This site on an LCCL domain-containing protein from Rotaria asks an antibody to cover a set of loops rich in exposed aromatic rings. Those rings offer broad, greasy surfaces, but an arginine, an aspartate and several polar groups lie among them, and burying these without partners has a cost. The structures here are computed, and every effect on binding comes from a calculation, with no experiment behind it.

The target sequence: MIKYSFLATTSAVAAPSNMVGYRGNIGQSYIFLVTGSVSGAIWGTNIYTDDSNLGAAAVHAGVIQNNQAGLITVTMLAAQSSYTSTTRYGITSFSYGFWWGSYSITSATG

The starting Fv, numbered sequentially along each chain: VH: QVQLQQSGPELVRPGVSVKISCKGSGYTFTDHLMHWVKQSHAESLEWIGVIEPELGLTNYNQKFKDKATMTVDISSSTAYLELARLTSEDSAIYYCARAVRNNYYIAYWGQGTLVTVSS VL: DIVMTQTPKFLLVSAGDKVTITCKASQSIDTQLTWYQQKPGQSPKLLIYYASNRHTGVPDRFTGSGYGTDFTFTISTVQAEDLAVYFCQQYLQFSYTFGGGTKVEIK

Predicted complex (target, then binder):
């Protein structure tokens, strides 16, 4: 059995609401089918706290529109010393200081 | 119904340690940060630190780094605060306090645990 | 650490009076500020989060405002049951820090 078989099996699981369950997997990427949202709390811009709402972060990152279902790639990142608030695509993120884990989002094809 | 039930009052001698418990119920224990706060008197609240219960990640107020140790037991949904080498300056009410779901502000407080250090 | 300077320390007021309490942060905390009420012998109770949002079940006589460094908490028409110590607290970053408290007494 190859590595992709294990990852493909886990990719059939419903998208999580945030990435807390993946905390500590720094540098790893996951593909999810997510519905975009403008509700739910998010912290940061382009790099989000790992407890930021995933569908809302995907909209804020510009990868998915509100109410659109789409595939996203989520990459787990290390702790950041701060997270910057911005307003993008109908949703405003919050600022925060230090938080233990983070992620970024790209489209699944790029 | 979210409840934070703390262990009862402690009357102790200087130099010993005490371990306060805080049992969370009515919510998923690992989904929420747990904070600890010291109240020395009516107008003095000091943040001791925070623990993230799933991985045991902590952040301590530097003032308490050598005094306090926060731990959790996920299987019993209980957070612990251990205070070392007690002095009279450690006499206070100690609260556990829980952040809301998916946010960082504190909304729920335990009933407090009175620690009295008598010489 | 972000220092929270809360004024006044003490207010003696009559029922029906307006109470105004201020907190000043030593650096910007955007809107990441809570207000708590602590009645005698009780634990703190959340009243306001995000500087201006009332927590569920909090009467509308309690309001908060502010952004950045300057924050205001108001009780529009004080009632006898509002006797308490009130605290602001920043939650922008660790270590979280509290204001020094304001004791409100009703004469």
């Amino acid at each position: 059995m190859i590595k992709y078989s294990f990852l493909a099996t886990t990719s059939a699981v419903a998208a999580p609401s945030n990435m807390v369950g993946y905390r500590g997997n720094i540098g790893q990427s996951y593909i999810f089918l997510v519905t975009g949202s403008v509700s739910g709390a998010i912290w940061g811009t382009n790099i989000y706290t790992d407890d930021s709402n995933l569908g809302a972060a995907a909209v804020h990152a510009g990868v998915i529109q509100n109410n659109q279902a789409g595939l996203i790639t989520v990459t787990m990142l290390a702790a950041q010393s701060s997270y910057t608030s911005t307003t993008r695509y109908g949703i405003t993120s919050f600022s925060y200081g230090f938080w233990w884990g983070s992620y970024s989002i790209t489209s699944a094809t790029g | 119904q979210v409840q934070l039930q703390q262990s009862g009052p402690e009357l102790v001698r200087p130099g010993v340690s005490v371990k306060i418990s805080c049992k969370g119920s009515g919510y998923t224990f690992t989904d929420h940060l747990m904070h600890w706060v010291k109240q020395s008197h009516a107008e003095s609240l000091e943040w001791i630190g925070v623990i993230e219960p799933e991985l045991g990640l902590t952040n301590y107020n530097q003032k308490f780094k050598d005094k306090a140790t926060m731990t959790v037991d996920i299987s019993s949904s209980t957070a612990y605060l251990e205070l070392a080498r007690l002095t009279s300056e450690d006499s206070a009410i100690y609260y556990c306090a829980r952040a809301v779901r998916n946010n960082y502000y504190i909304a729920y407080w335990g009933q407090g645990t009175l620690v009295t250090v008598s010489s | 650490d972000i220092v929270m300077t809360q004024t006044p320390k003490f207010l003696l007021v009559s029922a029906g009076d307006k109470v105004t309490i201020t907190c000043k942060a030593s650096q910007s905390i955007d809107t990441q500020l809570t207000w708590y009420q602590q009645k005698p012998g009780q634990s703190p109770k959340l009243l306001i989060y995000y500087a201006s949002n009332r927590h569920t079940g909090v009467p509308d006589r309690f309001t908060g405002s502010g952004y950045g460094t300057d924050f205001t908490f108001t009780i529009s028409t004080v009632q006898a049951e509002d006797l308490a110590v009130y605290f602001c607290q920043q939650y922008l970053q660790f270590s979280y820090t509290f204001g020094g408290g304001t004791k409100v007494e009703i004469k």

At the outset, VH L33, V50 and L57 and VL F94 gather around target W100, with VH L33 and VL F94 also reaching W99. VH L55 lies against target R23, and CDR-H3 meets W43. VL runs along the target's F94 to G97 stretch, mixing packing with hydrogen bonds.

## VH L57E and N102G

The first candidate pairs VH L57E in CDR-H2 with VH N102G in CDR-H3, and it is a better predicted binder than the start. The glutamate rests on target W100 as the leucine did, while adding a group that is more comfortable in water. The asparagine only grazed target N18, W43 and D51, and the glycine grazes A41 and W43. Elsewhere, VH N103 loses its packing on target W43 and VL F94 its packing on W99. The contacts show no obvious gain, and neither change can be credited alone. Both enter the working design.

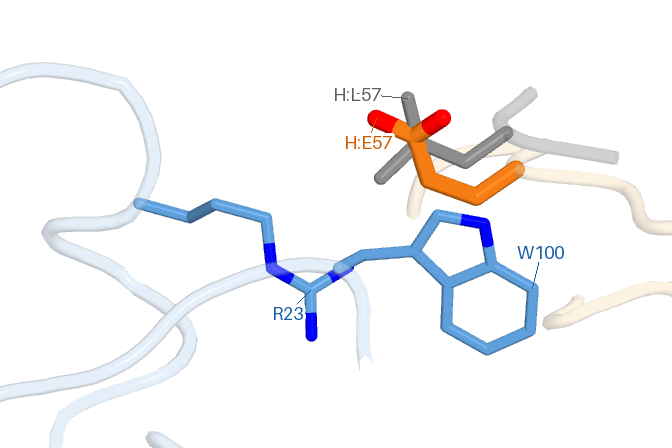
VH L57E beside target R23 and W100, with the old side chain gray, the new one orange and target residues blue. Dashes in these pictures mark polar contacts in a single prediction; the discussion ignores those that don't recur across predictions.

## VL F94L

With VL F94L in CDR-L3, the design is far less likely to bind, by the model. The phenylalanine packed on target W100, whereas leucine merely brushes Y96, F98 and W100. New packing between VL Y96 and target Y96 does not make up for it. The smaller, branched side chain probably cannot replace a flat ring against the indole, and it offers no polar contact in exchange.

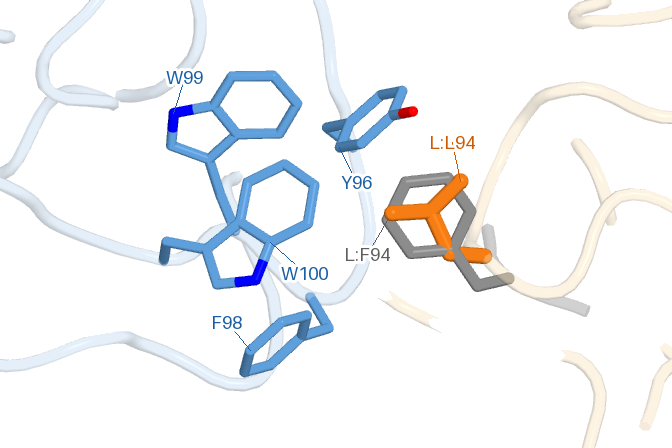
VL F94L with target Y96, F98, W99 and W100.

## VL F94Q

At the same position, VL F94Q is predicted to be harmless, though no improvement. Glutamine also gives up the packing on target W100, but its amide hydrogen bonds to target Y96. The two Y96 rings pack together here as they did with leucine, so the hydrogen bond is the likelier compensation. The working design keeps phenylalanine.

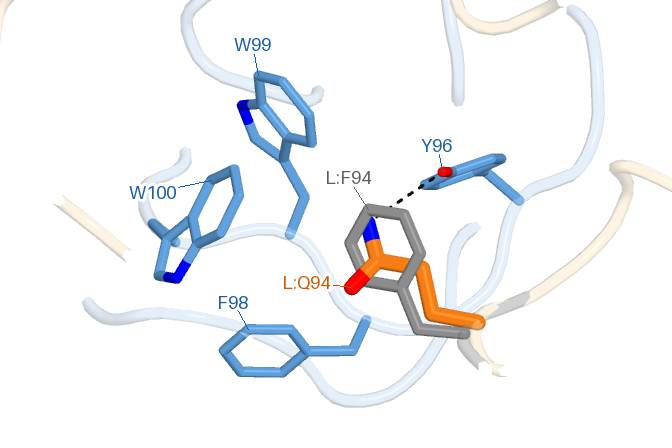
VL F94Q among target Y96, F98, W99 and W100.

## VH L55I

VH L55I, in CDR-H2, underperforms in silico. Both isomers pack on target R23, so the contacts do not explain the loss. Isoleucine branches closer to the backbone, which may fit the loop or the arginine less well. Leucine stays.

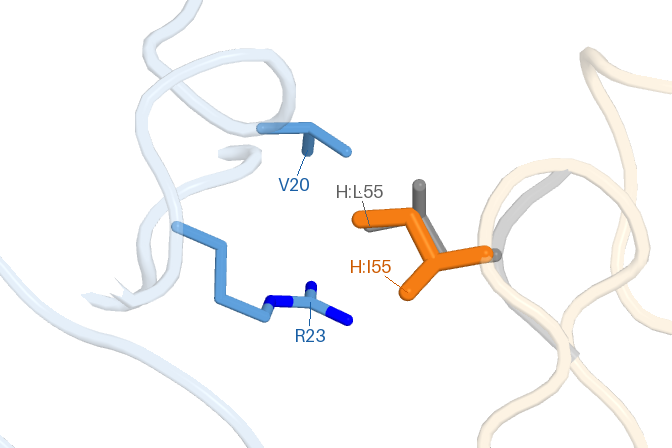
VH L55I next to target V20 and R23.

## VH Y104D

The CDR-H3 change VH Y104D comes out level in the prediction. Tyrosine packed on target W43, D51, Y96 and W99 and hydrogen bonded to D51. Aspartate keeps only W43 and brings a like charge toward D51. However, neighboring VH N103 now packs on and hydrogen bonds to W43, and its backbone bonds to D51, which plausibly offsets the loss. The change is not kept.

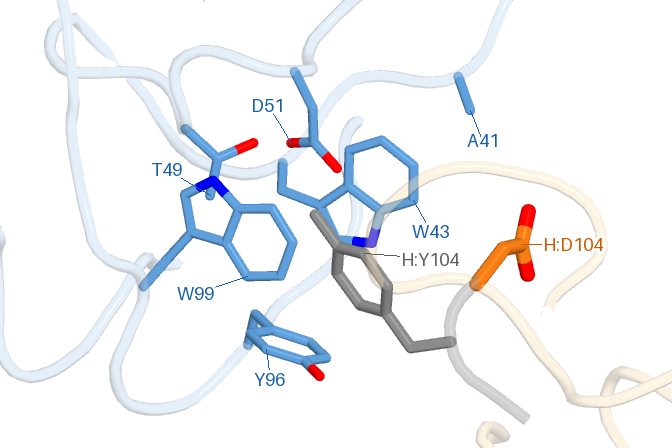
VH Y104D with target A41, W43, T49, D51, Y96 and W99.

## VL L92Y

Putting VL L92Y into CDR-L3 gives a much poorer predicted binder. The backbone hydrogen bond to target G97 survives, but the leucine's packing on S95 and Y96 is gone. A rigid ring apparently cannot settle against this strand as the aliphatic side chain does, so leucine remains.

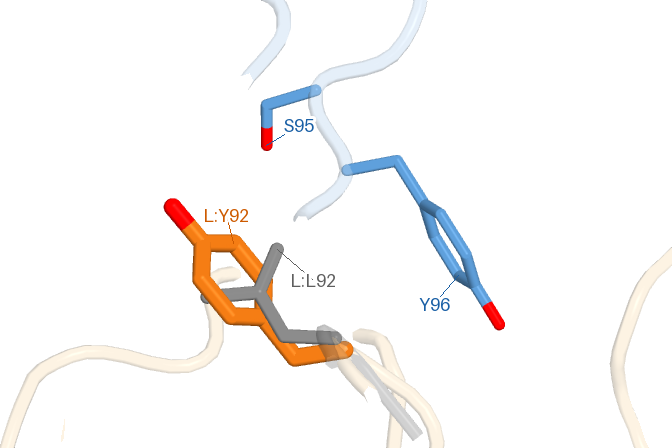
VL L92Y alongside target S95 and Y96.

## VH E52D and VL Y91S

Together, VH E52D in CDR-H2 and VL Y91S in CDR-L3 come out far behind in the prediction. The shorter acid keeps the salt bridge to target R23, which VH E57 now joins, but loses the packing on W100. VL position 91 hardly reaches target Y96 as either tyrosine or serine, although removing a ring could leave the binder's loops less well supported. This candidate cannot separate the two effects, and both changes are dropped.

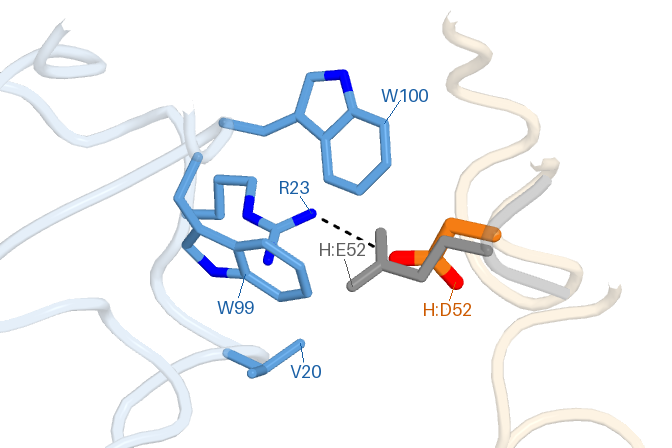
VH E52D near target V20, R23, W99 and W100.

## VH G102P

VH G102P is predicted to be harmful. Where glycine made only glancing contact from CDR-H3, proline packs on target A41, W43 and F94, with a backbone hydrogen bond to W43. VH R101 also gains a salt bridge and a hydrogen bond with target D51, and VH L55 reaches V20. Against that, VH Y104 stops packing on D51, and VL D30 and Q32 lose their hydrogen bonds to target S95. The stiffer loop may buy its new contacts by shifting the Fv away from better ones. Glycine is retained.

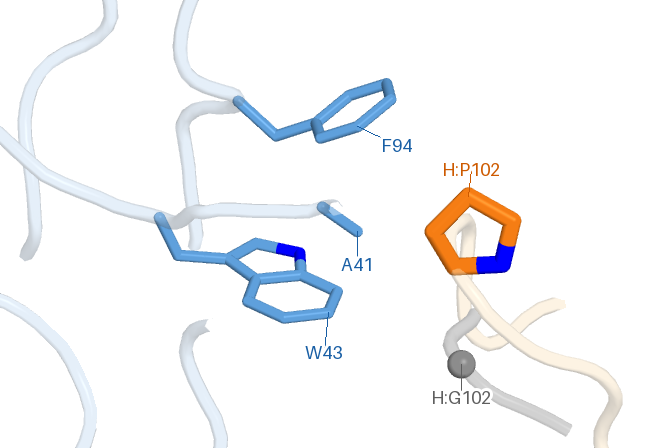
VH G102P with target A41, W43 and F94.

## VH Y104K

VH Y104K outperforms the working design in silico. Lysine preserves the tyrosine's packing on target W43, Y96 and W99, and meets D51 with a salt bridge in place of a hydrogen bond. That seems a natural match for an acid among aromatic rings: methylenes for the rings and a positive tip for the carboxylate. Around it, VH N103 regains target W43, VL F94 regains W99, and VH N59 packs on W100 while VH E52 leaves it. The lysine is carried forward.

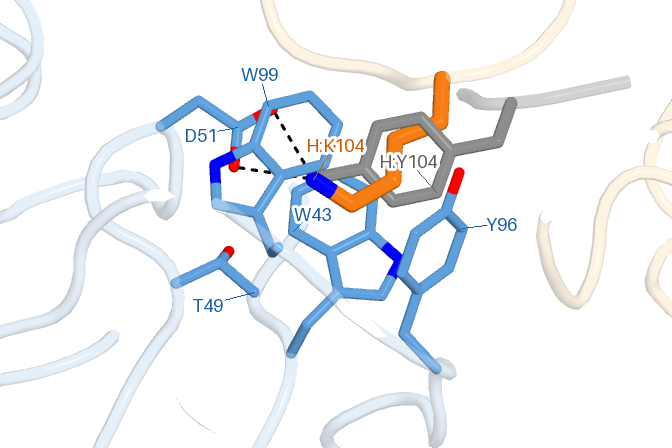
VH Y104K amid target W43, T49, D51, Y96 and W99.

## VL Y91W and L92M

The CDR-L3 pair VL Y91W and L92M makes the design about as likely to bind as before, by the model. Tryptophan remains at the fringe of target Y96. Methionine reproduces the leucine's packing on S95 and the backbone bond to G97, and VL Q32 gains a hydrogen bond to target W43. A flexible aliphatic chain seems acceptable at 92, at least in this pairing. Neither change is adopted.

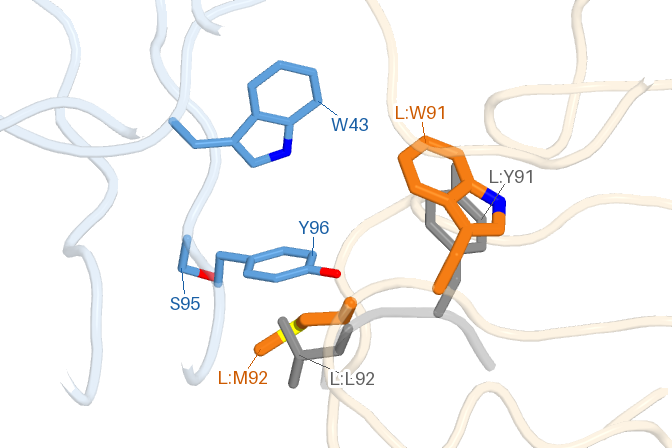
VL L92M and Y91W with target W43, S95 and Y96.

## VL D30E

In CDR-L1, VL D30E is predicted to be neutral. Either carboxylate hydrogen bonds to target S95, so the extra methylene appears to matter little. Aspartate stays.

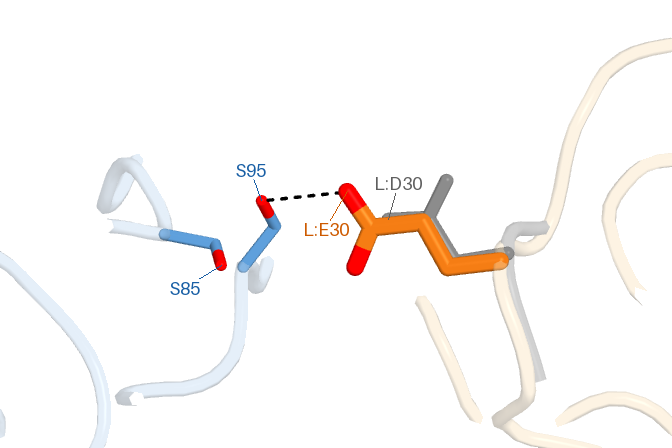
VL D30E near target S85 and S95.

## VH R101L

VH R101L, in CDR-H3, neither gains nor loses ground in silico. Neither side chain holds a steady contact with the target, which may be why removing the charge goes unnoticed. VH N59 slips off target W100 at no evident cost. The working design keeps arginine.

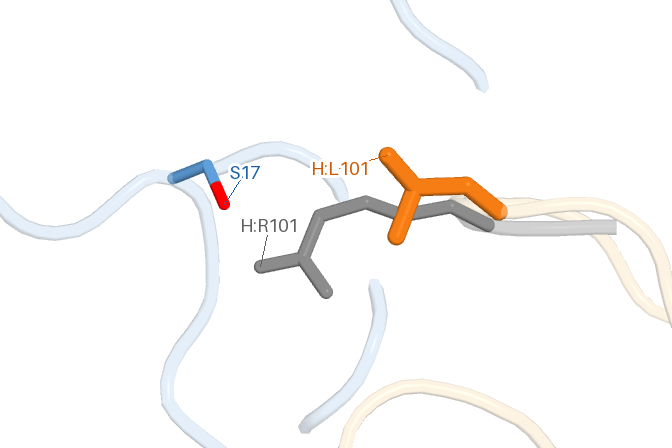
VH R101L with target S17.

## VL Y91F

VL Y91F comes out ahead in the prediction. Both rings sit at the very edge of target Y96, and the only other difference is that VH N59 stops packing on W100, so the contacts do not account for the gain. Removing the hydroxyl while keeping the ring might improve packing within the Fv. Phenylalanine joins the working design.

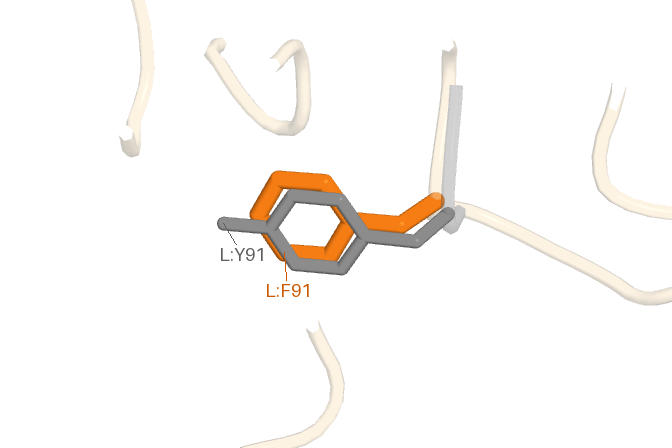
VL Y91F, with no target residue close enough to be drawn.

## VL D30E revisited

Tried again with VL F91 in place, VL D30E yields an equally good predicted binder. The hydrogen bond to target S95 once more persists with either acid, and the working design is unchanged.

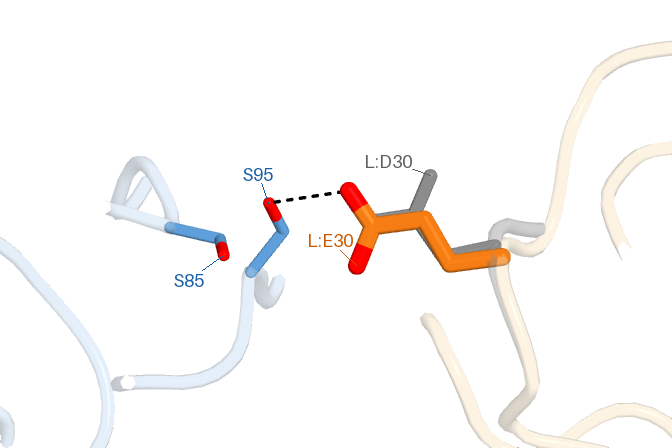
VL D30E beside target S85 and S95.

## VH R101L revisited

On this same background, VH R101L is predicted to be harmless. The position still has no lasting contact with the target. VH E52 recovers its packing on target W100 without apparent benefit, and arginine stays.

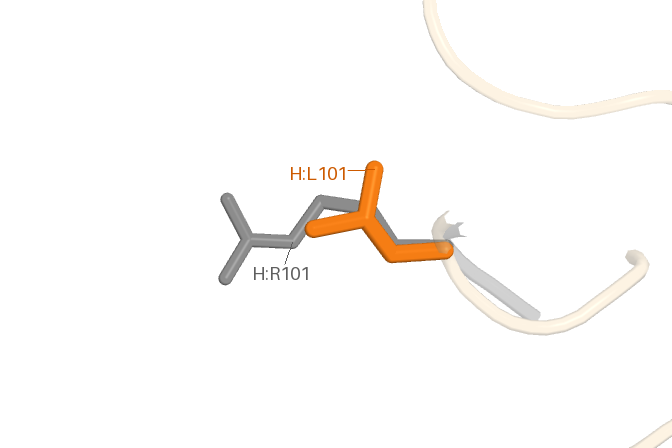
VH R101L, with no target residue near enough to be shown.

## VH E52D alone

By itself, VH E52D draws level with the working design in silico and is not kept. Aspartate holds the salt bridge to target R23, and VH E57 again joins in. This points to VL Y91S as the likelier cause of the earlier large loss. The background differs, though, and this time the glutamate had no packing on W100 to give up.

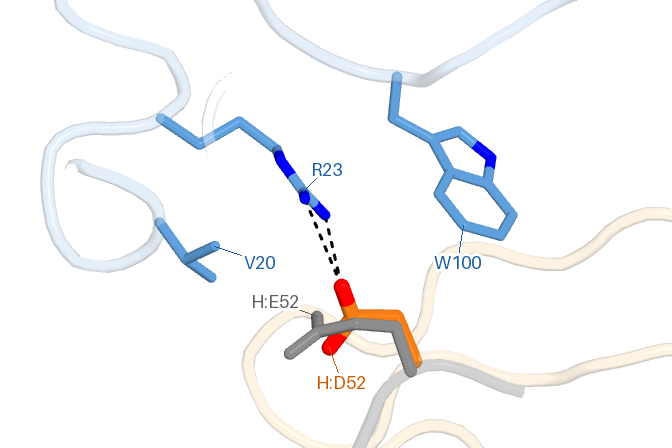
VH E52D with target V20, R23 and W100.

## What the target wants

The best design carries VH L57E, N102G and Y104K with VL Y91F. It is a far better predicted binder than the start, and its modelled interface is confident.

Its sequence: VH: QVQLQQSGPELVRPGVSVKISCKGSGYTFTDHLMHWVKQSHAESLEWIGVIEPELGETNYNQKFKDKATMTVDISSSTAYLELARLTSEDSAIYYCARAVRGNKYIAYWGQGTLVTVSS VL: DIVMTQTPKFLLVSAGDKVTITCKASQSIDTQLTWYQQKPGQSPKLLIYYASNRHTGVPDRFTGSGYGTDFTFTISTVQAEDLAVYFCQQFLQFSYTFGGGTKVEIK

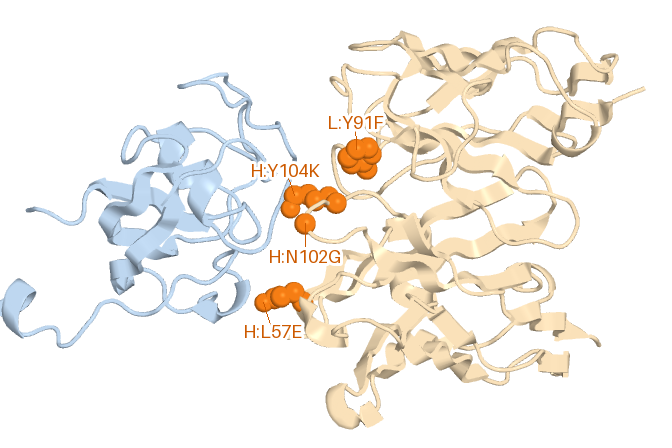
The whole final complex, with the target pale blue, the binder pale orange and side chains that differ from the start as orange spheres.

The predictions favor a largely nonpolar cradle for target W99 and W100, formed by VH L33 and V50 and VL F94, with VH E57 also resting on W100 and the VH T58 backbone bonding to it. VL 94 does best with its ring, or with a glutamine that finds a hydrogen bond instead. They also favor pairing the target's charges: lysine at VH 104 for D51 and the surrounding rings, and an acid of either length at VH 52 for R23, with leucine at VH 55 alongside.

Along the target's F94 to G97 stretch, the modelled interface relies on VL Y50 and Y96 for ring packing, VL Q32 and either acid at VL 30 for hydrogen bonds to S95, and an aliphatic side chain at VL 92, whose backbone bonds to G97. Phenylalanine is preferred at VL 91, while VH 101 accepts arginine or leucine.

The predictions argue against leucine at VL 94, tyrosine at VL 92, isoleucine at VH 55 and, less certainly, serine at VL 91. They also prefer glycine to proline at VH 102, where added local contacts come with the loss of hydrogen bonds across the interface.